Side-chain swaps in a minibinder against a bacterial response regulatory domain

The target is a bacterial response regulatory domain-containing protein.

Target sequence: MARILIVDDDPDIVEAGTLFLEKEGHTVGAAYSRPEGMEAMATFKPDLLILDVMMEQPDDGFRMAQDLRRAGHTLPILMLTSVATASGLAFGKDDEMVPVDDFTAKPVEPAELVAKVARLLAAPSTPGR

Starting minibinder: SEKAALKYAADLIFVSMMFIVTKYPGMDKEELREFAEELQKVVREIKDPDVMMREGKEILRRMLRDAGQDPDKLEELMQ

This is the structural model for those sequences.
């Protein structure tokens, strides 16, 4: 059981992700923009962040992830993408250029989302942070 | 729609950048910052998704070349 924040400007994505993750016993928070997401980081204090790339600006998700790493946040970040080929890739860490830990493709597969969240929550803390 | 096409292009550009950095980790950090700034400028300023994709791919090819890789490898990475 964990506190999971979903940040995506599409309310259907947030609703579906919430349903899948609450069914697994997680507490789910929602934000629909980068400013709302940044505020929720302080107020909801999630254990894991699910983050879309484009919101108001095309780089909002990438920028938010960079800002969180620069601020010292080390929580797992799972990025939602329109690009299926990124799914399941293992990424090395670079807090500025690769500020996220994994990707999952849209449309969101429930089993894939649940499995990736579980794996990221089980991972030891990242040494370089 | 135009917004959906821009979203796809921006997603592909950033995912490809992060994949290159992950796969070829020996690149100079200041050079990586410069490439990332160029890519961010492309996605923020270009409102034609085909132009955004073309310009973003050109920057990504330069990243591959600087990583000592064949720039034509980009097409394989994006598949």
């Amino acid at each position: 059981m964990a506190r999971i924040l979903i940040v995506d400007d599409d309310p259907d994505i947030v609703e579906a992700g919430t349903l899948f993750l609450e069914k697994e016993g997680h507490t789910v928070g929602a934000a629909y923009s980068r400013p709302e997401g940044m505020e929720a980081m302080a107020t909801f204090k999630p254990d894991l962040l699910i983050l879309d790339v484009m919101m108001e600006q095309p780089d909002d998700g990438f920028r938010m992830a960079q800002d969180l790493r620069r601020a010292g946040h080390t929580l797992p970040i799972l990025m939602l993408t329109s690009v299926a080929t990124a799914s399941g890739l293992a990424f090395g860490k670079d807090d500025e250029m690769v500020p996220v830990d994994d990707f999952t493709a849209k449309p969101v597969e429930p089993a894939e989302l649940v499995a990736k969240v579980a794996r990221l929550l089980a991972a030891p803390s990242t040494p370089g942070r | 729609s135009e917004k959906a096409a821009l979203k796809y292009a921006a997603d592909l550009i950033f995912v490809s950048m992060m994949f290159i950095v992950t796969k070829y980790p020996g690149m100079d950090k200041e050079e990586l910052r410069e490439f990332a700034e160029e890519l961010q400028k492309v996605v923020r300023e270009i409102k034609d998704p085909d132009v955004m994709m073309r310009e973003g791919k050109e920057i990504l090819r330069r990243m591959l070349r600087d990583a000592g890789q064949d720039p034509d490898k980009l097409e394989e990475l994006m598949q």

The structures and outcomes here are all computed predictions, with nothing measured in a lab.

Step 1. Q: Binder M17 rests on target F62 and M97, and binder K29 grazes target D94. What do M17→K and K29→Y do together? A: The design ranks far worse, with no reliable binding pose. A charge against a greasy patch may be to blame, but the two effects cannot be separated. The starting design remains the template, meaning the best so far.

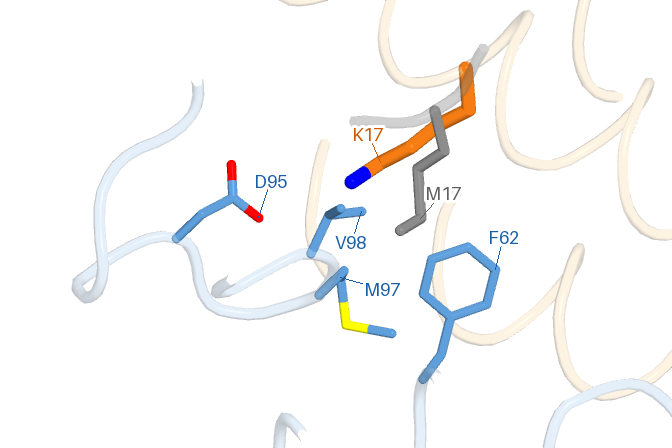
M17→K near target F62, M97 and V98, with the old side chain gray, the new one orange and target residues blue. Throughout, dashed lines are the polar contacts of just the one model drawn; the text goes by what most predictions agree on, which may be fewer bonds.

Step 2. Q: Binder D11 touches target V53 and hydrogen-bonds to the side chain and backbone of target S82. How does D11→I fare? A: It ranks far worse, and the binder cannot be placed with confidence. Isoleucine's side chain cannot hydrogen-bond, so an anchor is probably lost.

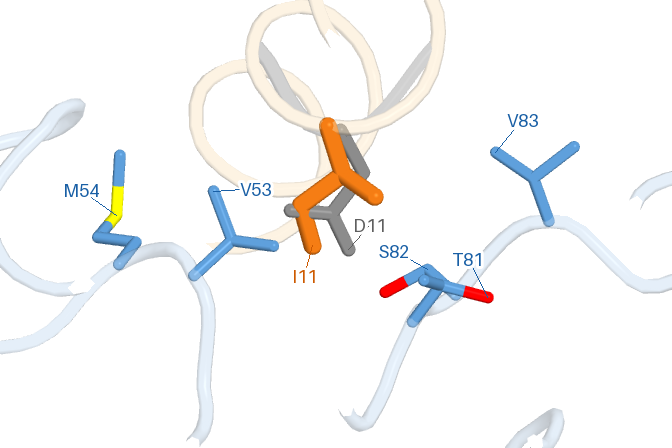
D11→I laid onto the template's pose, beside target V53, T81 and S82.

Step 3. Q: Binder F14 lies against target D59 and F62, and binder A36 against target M97. What follows from F14→I with A36→Q? A: The pair ranks better, and both swaps enter the template. I14 keeps the old partners and adds target V53. Q36 touches target F62 and M97 and hydrogen-bonds to Q66, while binder D11 gains a hydrogen bond to target T81. Either a better-fitting branched side chain or glutamine's longer reach could account for the gain.

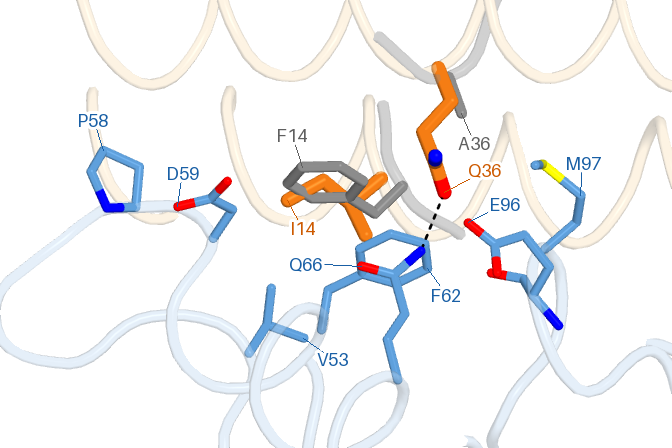
F14→I and A36→Q among target V53, D59, F62, Q66 and M97.

Step 4. Q: Binder T22 contacts target F91. What about T22→A? A: This ranks better and is carried forward. A22 still meets F91, as binder F19 now does, and binder K23 reaches target L89, though binder I14 loses target D59 and binder Q40 loses target F62. Small, helix-friendly alanine may let this target loop settle closer.

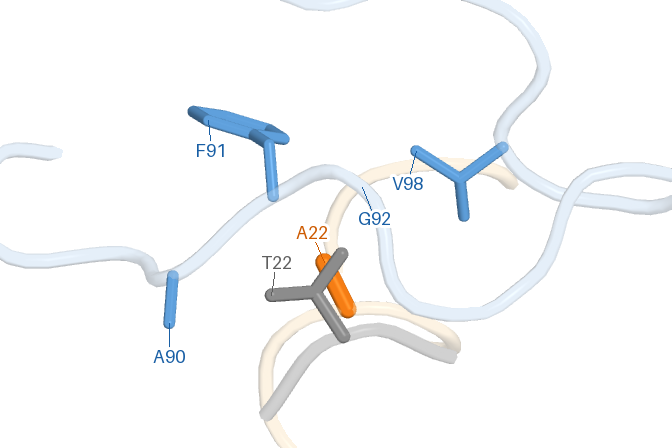
T22→A beside target A90, F91 and V98.

Step 5. Q: Binder F19 sits among target T85, L89, F91 and F103. Where does F19→R land? A: It ranks about level, and the template keeps F19. Arginine only brushes target T85 and A86, and neighbouring contacts with the target's L89 and F91 lapse. This suggests that the ring contributes less than its many partners imply.

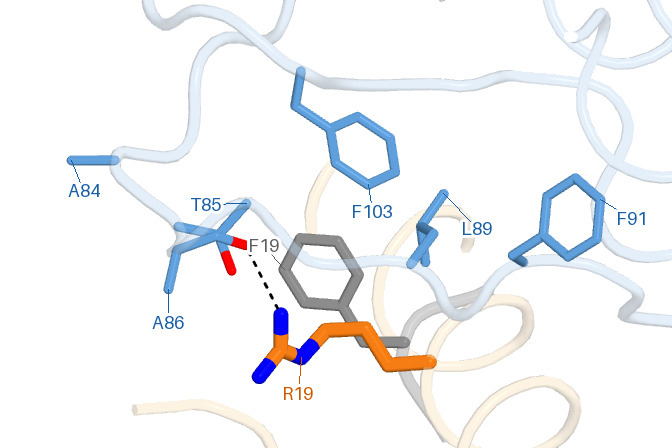
F19→R with target T85, A86, L89, F91 and F103.

Step 6. Q: Binder I14 touches target V53 and F62, while the binder's terminal Q79 skims target A84. What comes of I14→V plus Q79→V? A: The result ranks worse. V14 keeps both partners and V79 hardly reaches target T85, but binder K7 loses its hydrogen bond to the backbone of target M54. Valine may fill position 14 less snugly, although neither swap is tested alone.

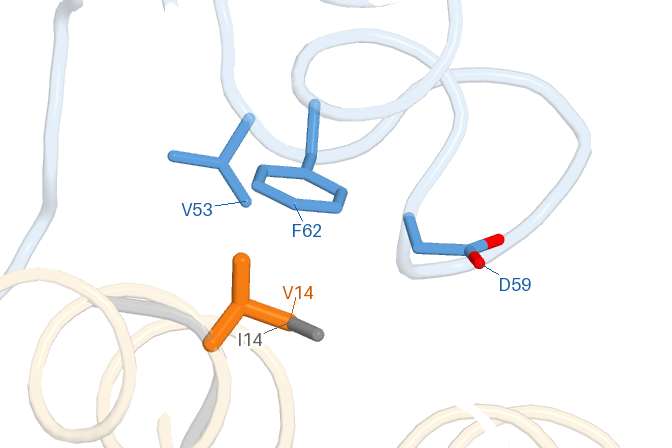
I14→V next to target V53, D59 and F62.

Step 7. Q: Binder F19 contacts target T85, L89, F91 and F103, and binder R44 touches target Q57 and forms a salt bridge with D59. How do F19→Y and R44→W compare with the template? A: They rank far worse. Y19 meets target A86 and L89, while W44 still touches Q57 and hydrogen-bonds to D59 without pairing charges. Binder R33 also loses its salt bridge to target E96. Since position 19 tolerates arginine, losing R44 is the likelier cause.

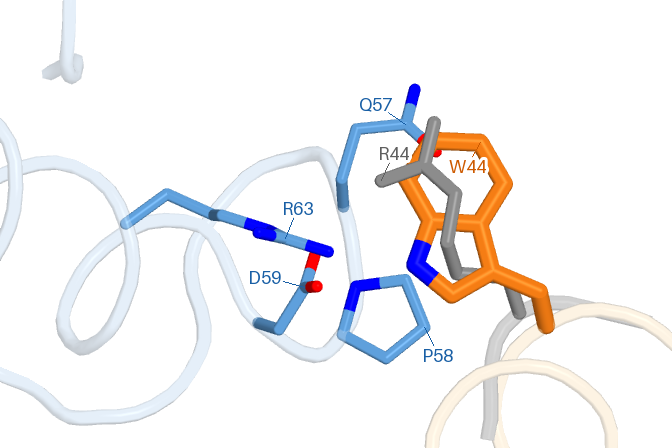
R44→W beside target Q57, D59 and R63.

Step 8. Q: Binder Q40, on the second helix, hydrogen-bonds to target D59. What happens with Q40→N? A: The design ranks far worse. N40 touches D59 without the hydrogen bond, probably because its amide sits on a chain one carbon shorter.

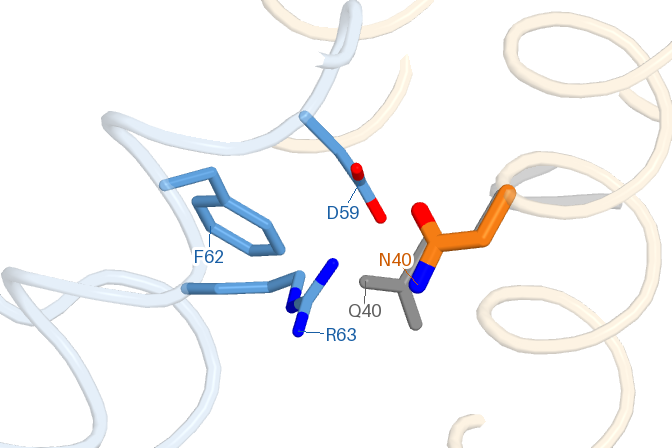
Q40→N with target D59, F62 and R63.

Step 9. Q: Binder V21, late in the first helix, leans on target M97 and V98. What does V21→P do? A: It ranks far better and joins the template. P21 keeps only V98, but binder M18 now reaches target M79 and P99. Binder I14 trades target F62 for D59, and binder K7 gives up its salt bridge to target D52 and hydrogen bond to M54. Proline often disrupts helices, yet here it may reshape the helix end so that M18 seats more deeply.

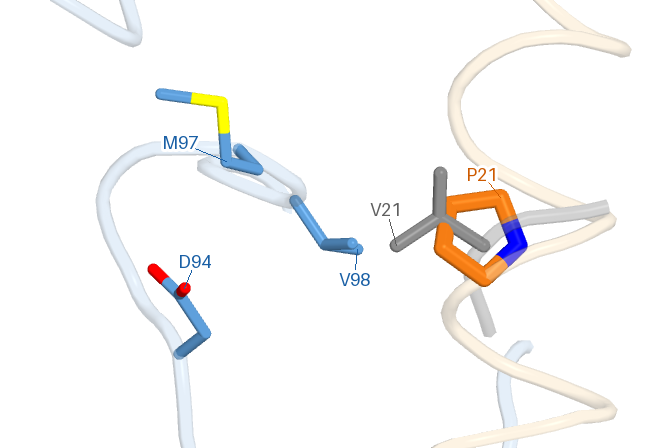
V21→P near target D94, M97 and V98.

Step 10. Q: Binder Q40 now lies against target F62 as well as hydrogen-bonding to D59. How does Q40→D turn out? A: It ranks far worse, and no dependable pose emerges. Aspartate loses the amide's hydrogen-bond donor and probably repels D59.

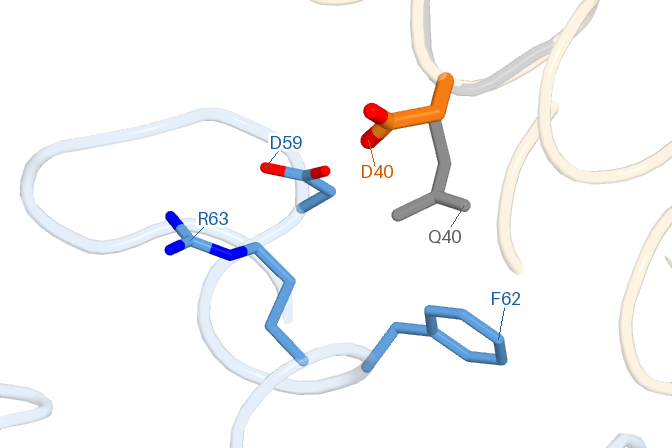
Q40→D laid onto the template's pose, near target D59, F62 and R63.

Step 11. Q: Binder I14 meets target V53 and D59, and binder M18 nestles among target F62, M79, P99 and F103. What is the effect of I14→Y with M18→D? A: Together they rank far worse, leaving the binder's placement uncertain. Burying a charge in a hydrophobic pocket is probably costly, and tyrosine may add crowding.

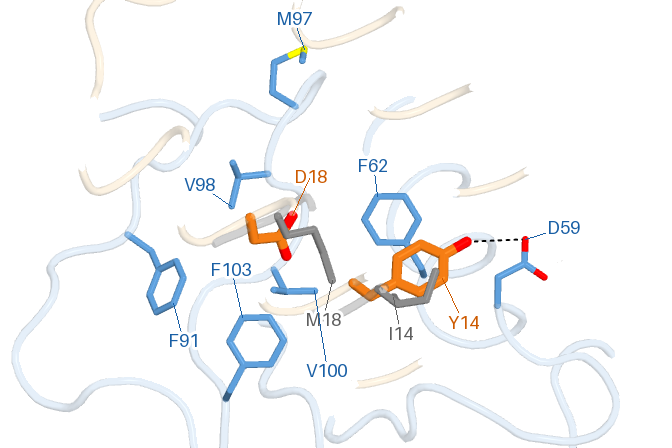
M18→D and I14→Y with target D59, F62, V98 and F103.

Step 12. Q: Binder D11 touches target V53 and hydrogen-bonds to S82, while binder A22 contacts target L89 and V98. What about D11→T and A22→T? A: This variant ranks worse. T11 touches target V53 and V83 without the S82 bonds, T22 shifts to target F91, and binder M18 loses target M79 and P99. Both swaps may contribute, in line with steps 2 and 4.

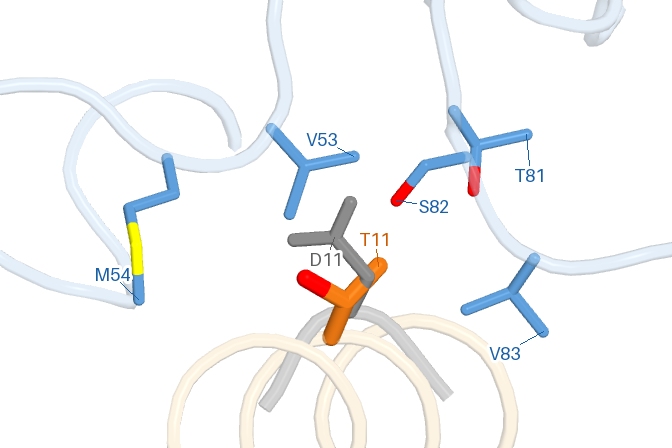
D11→T beside target V53, S82 and V83.

Step 13. Q: Binder M18 occupies the pocket lined by target F62, M79, P99 and F103. How does M18→R fare? A: It ranks far worse. R18 keeps F62, forms a salt bridge with target D59 and hydrogen-bonds to the backbone of target M97. These polar contacts apparently cannot make up for leaving the rest of the pocket.

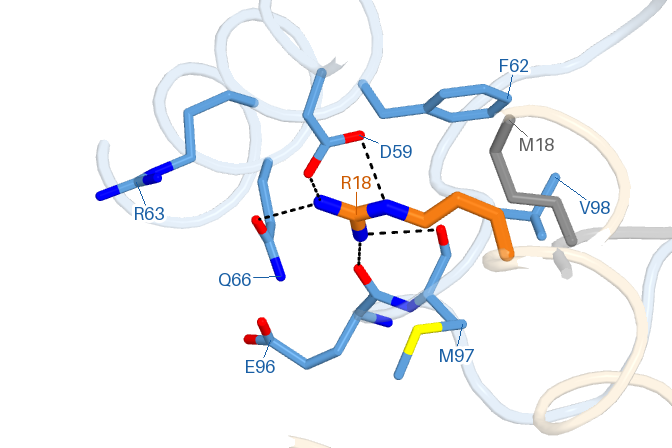
M18→R among target D59, F62 and M97.

Step 14. Q: Binder K29 now forms salt bridges with target D94 and E96. What does K29→Y do alone? A: The design ranks far worse. Tyrosine lies against E96 and hydrogen-bonds to it, but both salt bridges vanish. This acidic loop seems to prefer a positive partner.

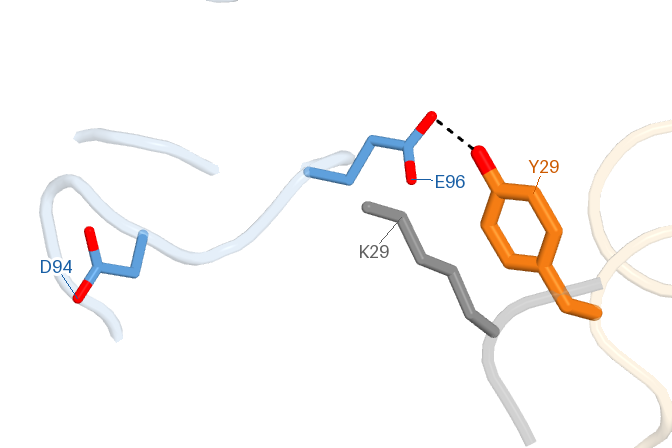
K29→Y with target D94 and E96.

Step 15. Q: Binder M18 contacts target F62, M79, P99 and F103, and binder A22 contacts target L89 and V98. Where do M18→Y and A22→T lead? A: They rank far worse. Y18 hydrogen-bonds to target D59 and lies across F62, M97 and V98, while T22 meets target F91. The rigid ring probably cannot follow methionine into the pocket, though threonine may share the blame.

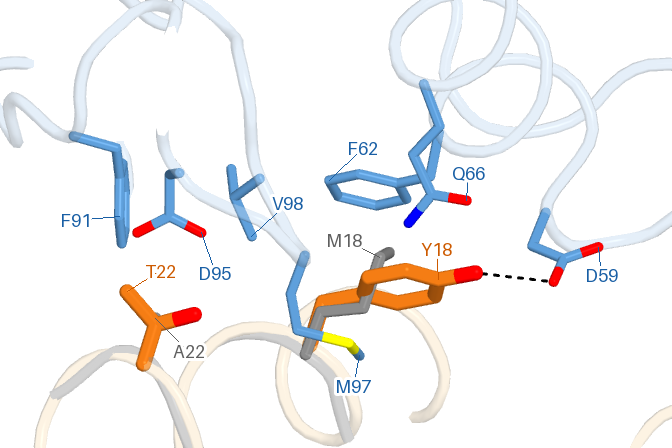
M18→Y and A22→T near target D59, F62, F91 and M97, with the old binder laid onto the new pose.

Step 16. Q: Binder I14 rests against target V53 and D59. What results from I14→Q? A: It ranks far worse. Q14 keeps both partners and adds a hydrogen bond to the backbone of target P58, so the contacts do not explain the drop. The cost of burying a polar amide is one possibility.

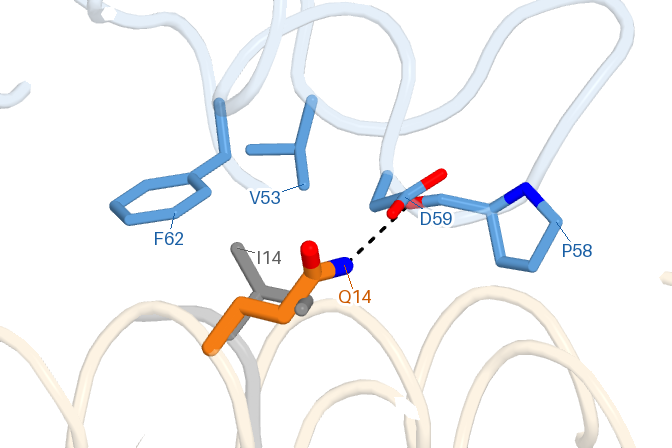
I14→Q beside target V53, P58, D59 and F62.

The best design is the template from step 9, carrying F14→I, V21→P, T22→A and A36→Q. It ranks far better than the start, and its interface is predicted with confidence.

Final sequence: SEKAALKYAADLIIVSMMFIPAKYPGMDKEELREFQEELQKVVREIKDPDVMMREGKEILRRMLRDAGQDPDKLEELMQ

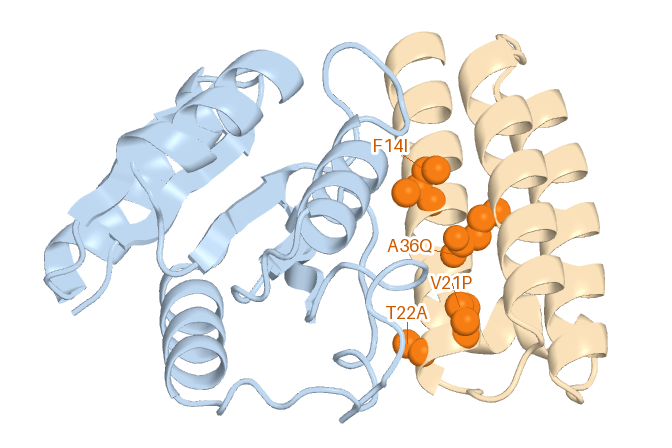
The whole final complex, with the target pale blue, the binder pale orange and side chains that differ from the start as orange spheres.

The predictions favor a hydrophobic centre on the binder's first helix. Flexible M18 fills the pocket of target F62, M79, P99 and F103, flanked by binder I14, V15 and M17. Near the end of that helix, proline is preferred to valine at 21 and alanine to threonine at 22, while position 19 accepts phenylalanine or arginine.

Around this centre, they favor polar side chains of matching length and charge. Binder D11 hydrogen-bonds to target S82, binder Q40 and R44 hold target D59, and binder K29 pairs with target D94 and E96. Binder Q36 fits against target F62 and M97, though its benefit is seen only together with I14.

They disfavor charged or polar replacements for M18, glutamine at 14, a shorter or acidic residue at 40, and removal of the charges at 11, 29 and probably 44. A new hydrogen bond or salt bridge is not expected to improve binding when it comes at the expense of the hydrophobic centre.